# Side-chain replacements in a minibinder against an FtsJ domain protein

The target is a ribosomal RNA methyltransferase FtsJ domain-containing protein from Oceanospirillales: MQAADLGAAPGGWTWQLVQRGMYVYAIDNGPMDTPLMKTGQIDHLKEDGFTWEPPQRLDWLVCDIVDKPVRVLAMVERWLVRKWCKEAIFNLKLPMKKRWDEVTRCLTALDETLAKAGVQANVSCRHLYHDREEVTVHVRIKD

The starting design is a minibinder of 67 residues: MTFIEQGVKVLREARMSQATINQFIREFEEIEKEWKENGGTEENIDELKDMAFELFFEVIEEEDRAQ

Folding the sequences together gives this model.
Amino acid sequence: MQAADLGAAPGGWTWQLVQRGMYVYAIDNGPMDTPLMKTGQIDHLKEDGFTWEPPQRLDWLVCDIVDKPVRVLAMVERWLVRKWCKEAIFNLKLPMKKRWDEVTRCLTALDETLAKAGVQANVSCRHLYHDREEVTVHVRIKD
Amino acid sequence: MTFIEQGVKVLREARMSQATINQFIREFEEIEKEWKENGGTEENIDELKDMAFELFFEVIEEEDRAQ
Repeated sequence: MQAADLGAAPGGWTWQLVQRGMYVYAIDNGPMDTPLMKTGQIDHLKEDGFTWEPPQRLDWLVCDIVDKPVRVLAMVERWLVRKWCKEAIFNLKLPMKKRWDEVTRCLTALDETLAKAGVQANVSCRHLYHDREEVTVHVRIKD
Repeated sequence: MTFIEQGVKVLREARMSQATINQFIREFEEIEKEWKENGGTEENIDELKDMAFELFFEVIEEEDRAQ
């Protein structure tokens, strides 16, 4: 299996993917943890995560880039609509005072984008770290 | 669409059980009632929305633990 990790450095999610036996395109301008690079399972590319395109359809996209939710969402939506991955996990960093409005807006927009593109998928959302203003979204394409 | 209706839509799209959806609605209606009785108004609606956020993820986590 193959994965992309957008905003990978220093390698927290990359490590999880490597432990599952995956080959990983690690997309970040920052340095990757040296033990991870020694696994031989990582292609570290200093590319822009918002514009980098995979060489073929991957099994997984993971994205922990810290940016405005709408920008991160738009990038992930492009991967899903183009079917560049089979599954995606990504974080959305919510504004401190408008968490409900932002999370419901983002998830509604995701559903509308996938429906408009004819992409059938299972979507879930979790607030895994209660001391953080972020939610984690998982999408599995049904094809 | 109200923010509660938006939450219910997302729960359905995530394939949460009807029992979980009904729990979210029922518990939030009780929270909203108590909030109004304690002086809730449009000026502090963000407090109610924040309680909706917490309840929404709580009911999701409860269904996860039951599976």

The site combines a helical stretch of the target, from R99 to D111, with a strand from A121 to R126 and nearby loops. Binder helix 1 lies along the helical stretch, while binder helix 3 surrounds target W100, reaches the strand and pairs with several charged residues. All structures and binding outcomes here are computed predictions, with no affinity measurements behind them.

Each variant is compared with the parent sequence, meaning the best design up to that point. Replacements are always in the binder.

## E54Q

The predicted consequence of E54Q is weakened binding. In the parent sequence, E54 on helix 3 forms a salt bridge with target R99. Glutamine is similar in size but lacks the charge. The variant cannot be placed reliably on the target, however, so whether that bridge accounts for the loss is uncertain. E54 stays.

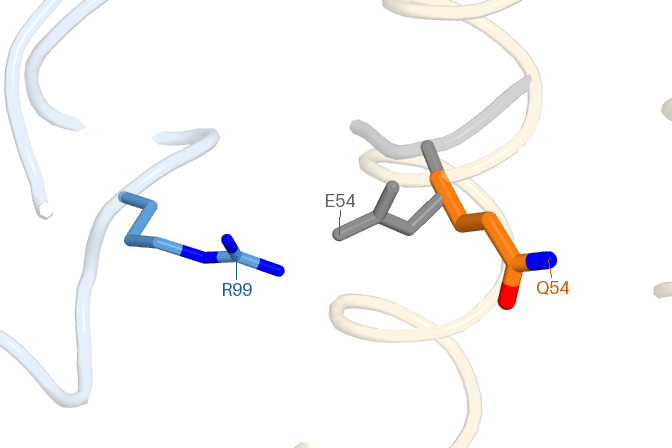
E54Q overlaid on the parent pose near target R99, with the old side chain in gray, the new one in orange and the target residue in blue. Throughout, dashed lines are the polar contacts of just the one model drawn; the description keeps to bonds found in a majority of the models.

## K49S and E54D

For the variant combining K49S and E54D, the computed result is a loss relative to the parent sequence. Beforehand, K49 on helix 3 rests against target W100 and pairs with D101, while E54 pairs with target R99. Serine removes a charge and aspartate shortens a side chain's reach, but no dependable binding geometry emerges, and the effects cannot be separated. Neither is kept.

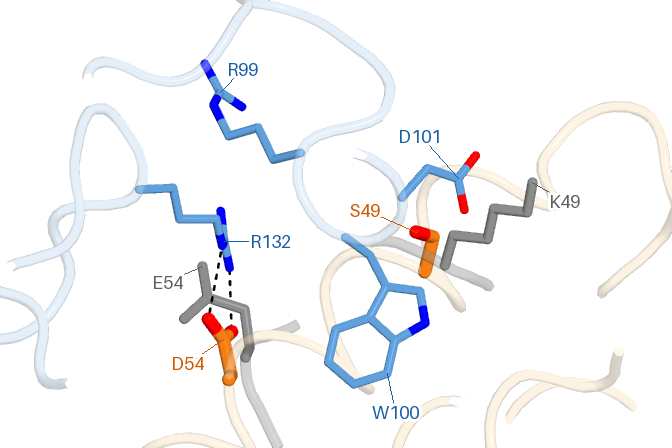
K49S and E54D with target R99, W100, D101 and R132.

## G7Q

G7Q yields a binder expected to grip the target less firmly than the parent sequence does. G7 on helix 1 only grazes target W100. A longer side chain might crowd the tryptophan ring, although the variant's position is too uncertain to confirm this. Glycine is retained.

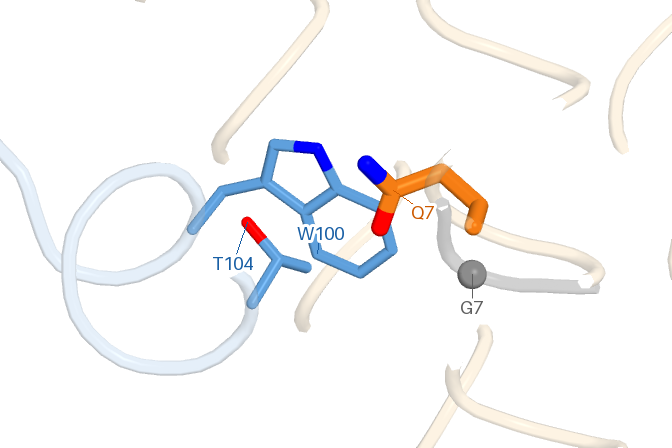
G7Q overlaid on the parent pose beside target W100 and T104.

## D64W

The modelled effect of D64W is weaker binding. D64, near the end of helix 3, forms a salt bridge with target R126. Exchanging that charge for a bulky ring is a plausible cause, but there is no trustworthy arrangement of the new complex to inspect. D64 remains.

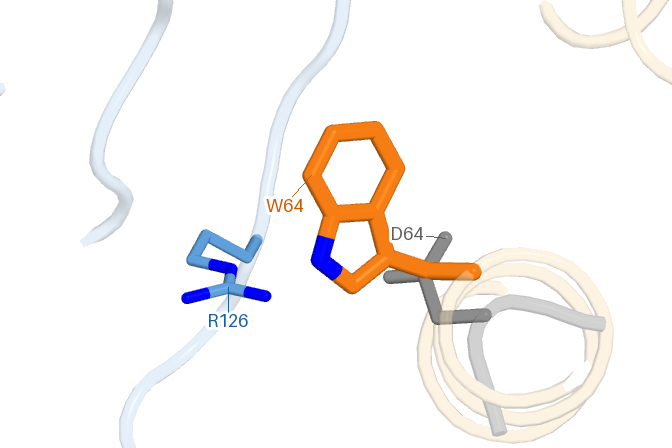
D64W next to target R126.

## E13I

For the E13I variant, the predicted result is a large gain over the parent sequence. E13 on helix 1 holds a negative charge close to that of target D111. Isoleucine still lies against D111 and also reaches target V123, so it probably both relieves repulsion and adds nonpolar packing. Nearby, binder V10 picks up target T104 and binder R15 picks up target N122. E13I is carried forward.

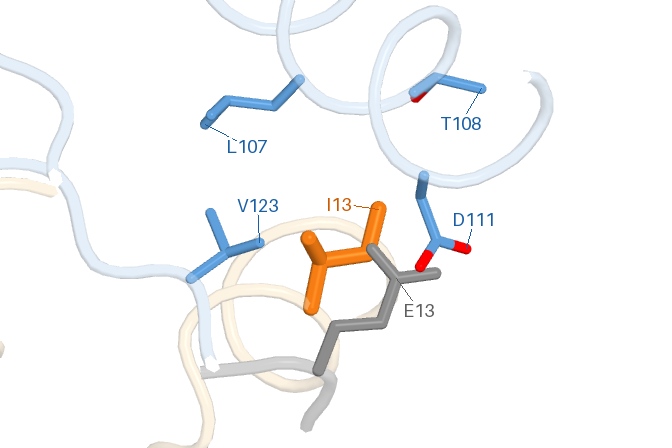
E13I among target L107, T108, D111 and V123.

## I13K

I13K yields a binder predicted to hold the target far less firmly. Lysine forms a salt bridge with target D111 but gives up isoleucine's contact with V123, and the neighbouring contacts with target T104 and N122 disappear. Since isoleucine outranks both an acidic and a basic residue, nonpolar fit appears to matter more here than charge pairing. I13 stays.

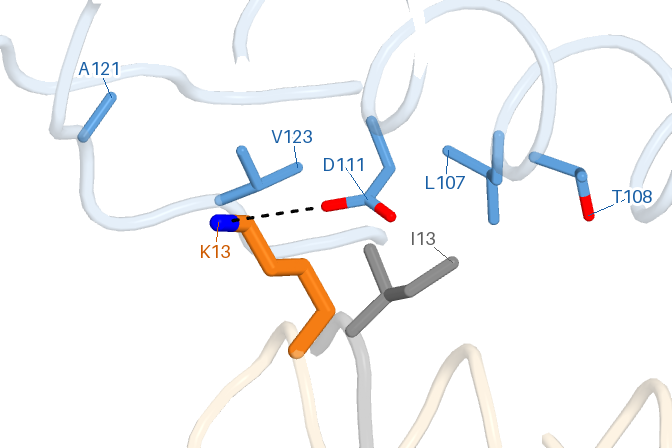
I13K with target L107, T108, D111, A121 and V123.

## K49Y

The computed consequence of K49Y is greatly weakened binding. Tyrosine keeps lysine's contact with target W100 but loses both the packing and the salt bridge with D101. This suggests that an aromatic ring cannot stand in for a positive charge facing that aspartate. The replacement is dropped.

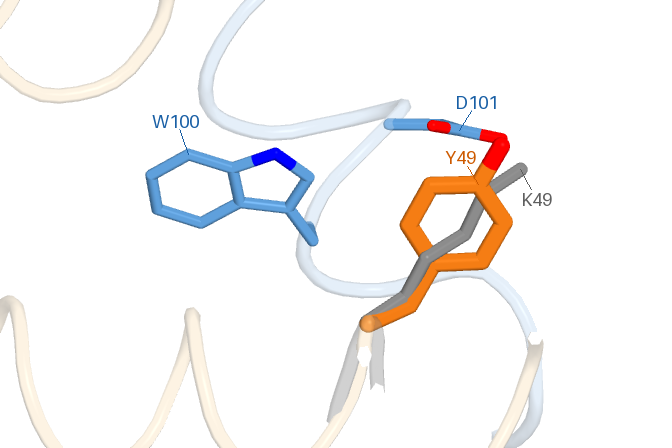
K49Y beside target W100 and D101.

## A14L

Modelled binding of the A14L variant shows a gain over the parent sequence. A14 on helix 1 scarcely reaches target V123, whereas leucine lies along V123, S124 and C125. The larger nonpolar side chain probably fills space against the strand, outweighing the loss of the contacts from binder I13 to target V123 and from binder R15 to target N122. A14L joins the parent sequence.

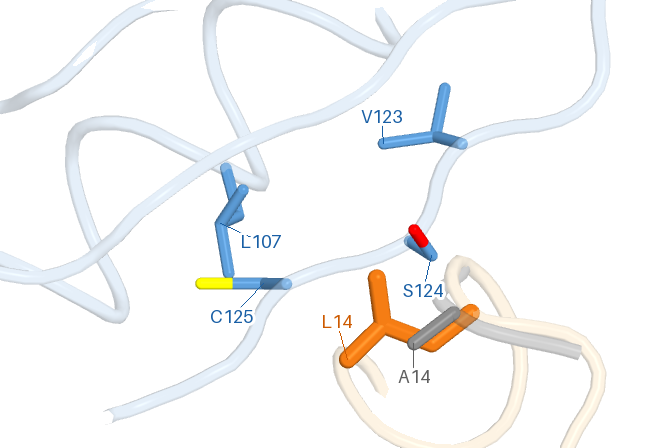
A14L with target L107, V123, S124 and C125.

## Q6K and K49R

Q6K with K49R yields a binder expected to grip about as firmly as the parent sequence. Q6 on helix 1 only brushes target W100, while K6 rests on W100 and T104 and pairs with D101. R49 preserves the salt bridge to target D101 but loses lysine's packing and sits near the like charge of target K98. These gains and losses may cancel, and neither replacement is adopted.

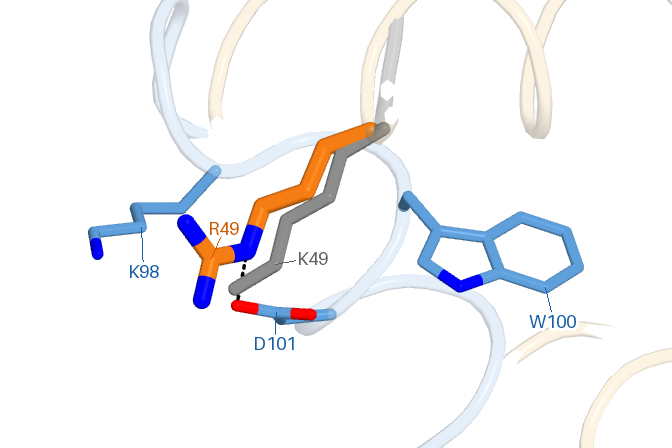
K49R near target K98, W100 and D101.

## F56M and I60D

The predicted consequence of F56M with I60D, both on helix 3, is weakened binding. Methionine still contacts target W100, but aspartate abandons isoleucine's packing against target R126 and only skims C125. Binder V10 also loses target L107, although binder K9 gains a salt bridge with target E112. Reduced nonpolar cover of the strand is a possible cause, but neither replacement is tested alone. Both are set aside.

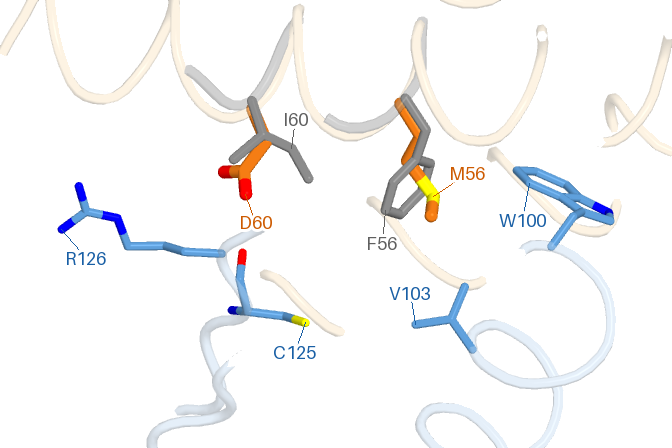
F56M and I60D with target W100, V103, C125 and R126.

## D46Q

For the D46Q variant, the computed result is approximate parity with the parent sequence. D46 on helix 3 forms a salt bridge with target K98, whereas glutamine makes only glancing contact with K97, K98 and D101. The bridge seems to contribute little, as is common for ion pairs exposed to water. D46 is retained.

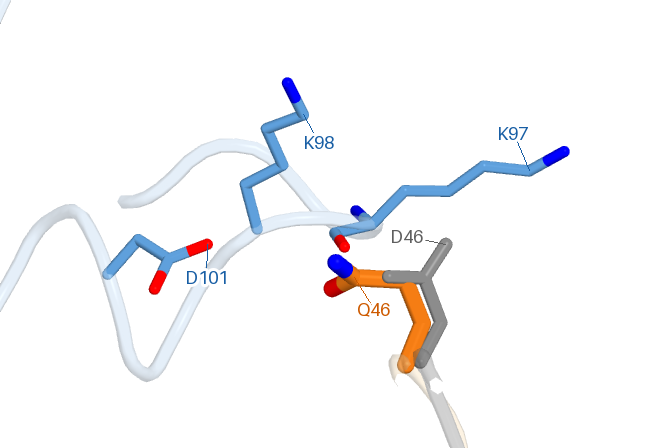
D46Q near target K97, K98 and D101.

## F53L

F53L yields a binder predicted to hold the target about as firmly as before. F53 on helix 3 contacts target L94, R99, W100, V103, H127 and V135, of which leucine keeps R99, W100 and V103. The salt bridges from binder D50 and E54 to target R99 also vanish. New packing of binder I4 and F24 against target W100 may compensate, but the contacts do not fully explain the tie. F53 stays.

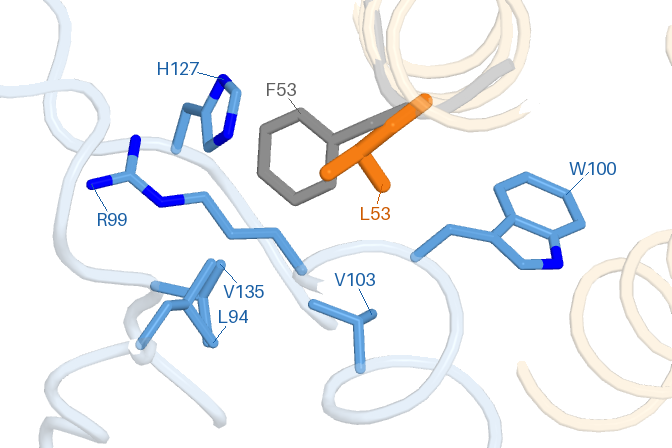
F53L among target L94, R99, W100, V103, H127 and V135.

## E54A and F56L

The modelled effect of E54A with F56L is roughly preserved binding. Alanine gives up the salt bridge with target R99 and finds no lasting contact, while leucine takes over phenylalanine's packing against target W100. Binder Q6 gains contact with W100, and binder V10 loses target L107. The bridge thus looks dispensable in this setting, so lost charge is an incomplete explanation for E54Q. The parent sequence is unchanged.

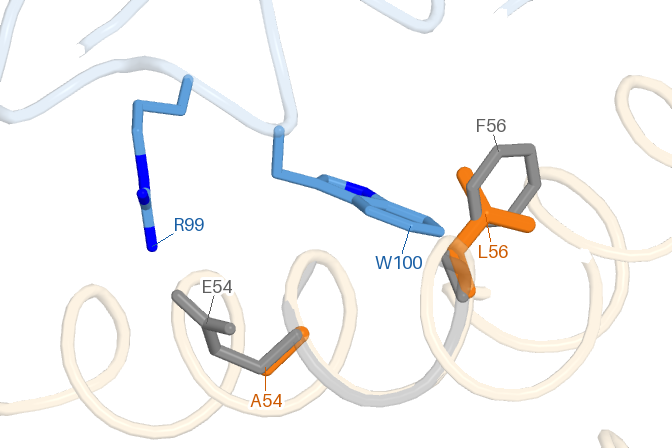
E54A and F56L beside target R99 and W100.

## F3L and V10K

For the variant combining F3L and V10K on helix 1, the predicted result is a gain in binding. F3 has only marginal contact with target W100 in the parent sequence, and leucine settles against the ring. K10 keeps valine's contacts with target T104 and L107, extends to W100 and V103, and hydrogen-bonds to T104. Its long chain and polar tip plausibly suit this mixed surface. Binder Q6 and L14 gain packing too. The credit cannot be divided, and both replacements are carried forward.

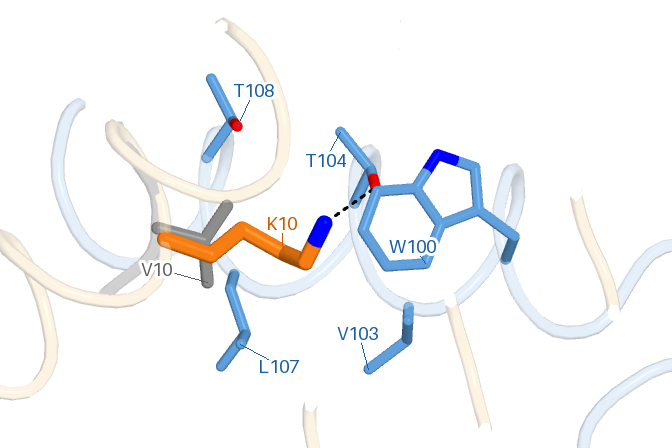
V10K with target W100, V103, T104, L107 and T108.

## A52K

A52K yields a binder expected to grip the target far less firmly. Either residue at this helix 3 position touches target W100, but with lysine, binder L3 and Q6 lose that ring and Q6 also loses target T104. The long, charged side chain probably disturbs the close fit around the tryptophan. A52 remains.

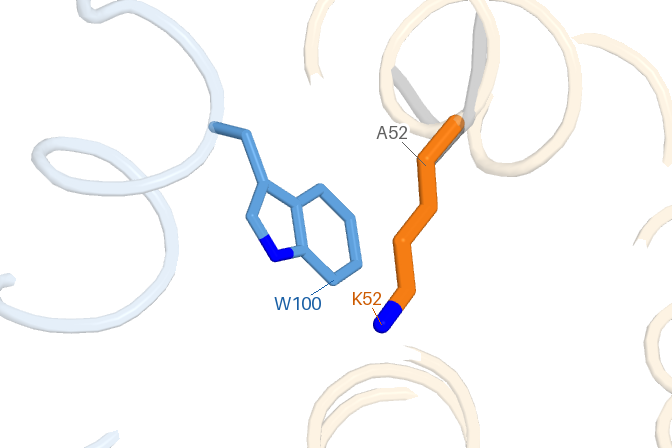
A52K next to target W100.

## E61Y

The computed consequence of E61Y is essentially unchanged binding. In the parent sequence, E61 on helix 3 only skirts target H127 and H130, and tyrosine makes no consistent contact. The position appears peripheral, and the replacement is not adopted.

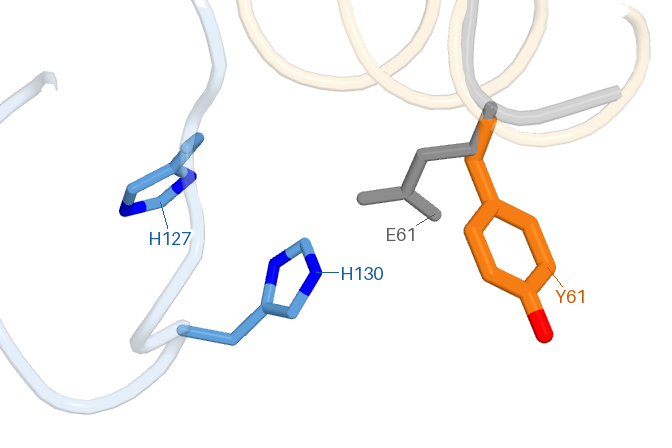
E61Y near target H127 and H130.

## The final design and what the predictions favor

The best design carries F3L, V10K, E13I and A14L. It is predicted to bind far better than the starting design, and its interface is modelled with confidence.

Final sequence: MTLIEQGVKKLRILRMSQATINQFIREFEEIEKEWKENGGTEENIDELKDMAFELFFEVIEEEDRAQ

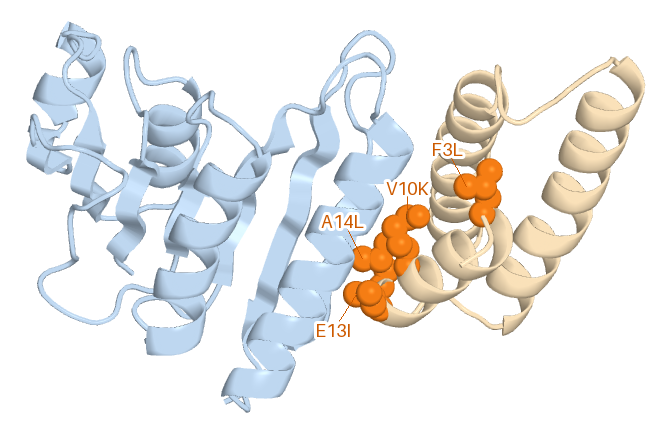
The final complex, with the target in pale blue, the binder in pale orange and side chains that differ from the start as orange spheres.

The predictions favor a binder that encloses target W100 from both sides, using L3, Q6 and K10 on helix 1 and K49, A52, F53 and F56 on helix 3. Leucine at 3 and lysine at 10 are supported as a pair. Positions 7 and 52 fare better with small residues, while nonpolar positions 53 and 56 tolerate leucine, the latter tested alongside E54A.

Toward the target strand, nonpolar side chains are favored at binder positions 13 and 14, with F57 and I60 continuing the packing around target R126. The best-supported charge is a positive one at binder position 49, facing target D101. An acid at 64, facing target R126, may also help, whereas the bridges from binder D46 and E54 can be lost at little predicted cost in some settings.

The changes to avoid are charge at 13, even when it pairs with the target, long side chains at 7 or 52, aromatic replacements at 49 or 64 and, less certainly, glutamine at 54 or aspartate at 60.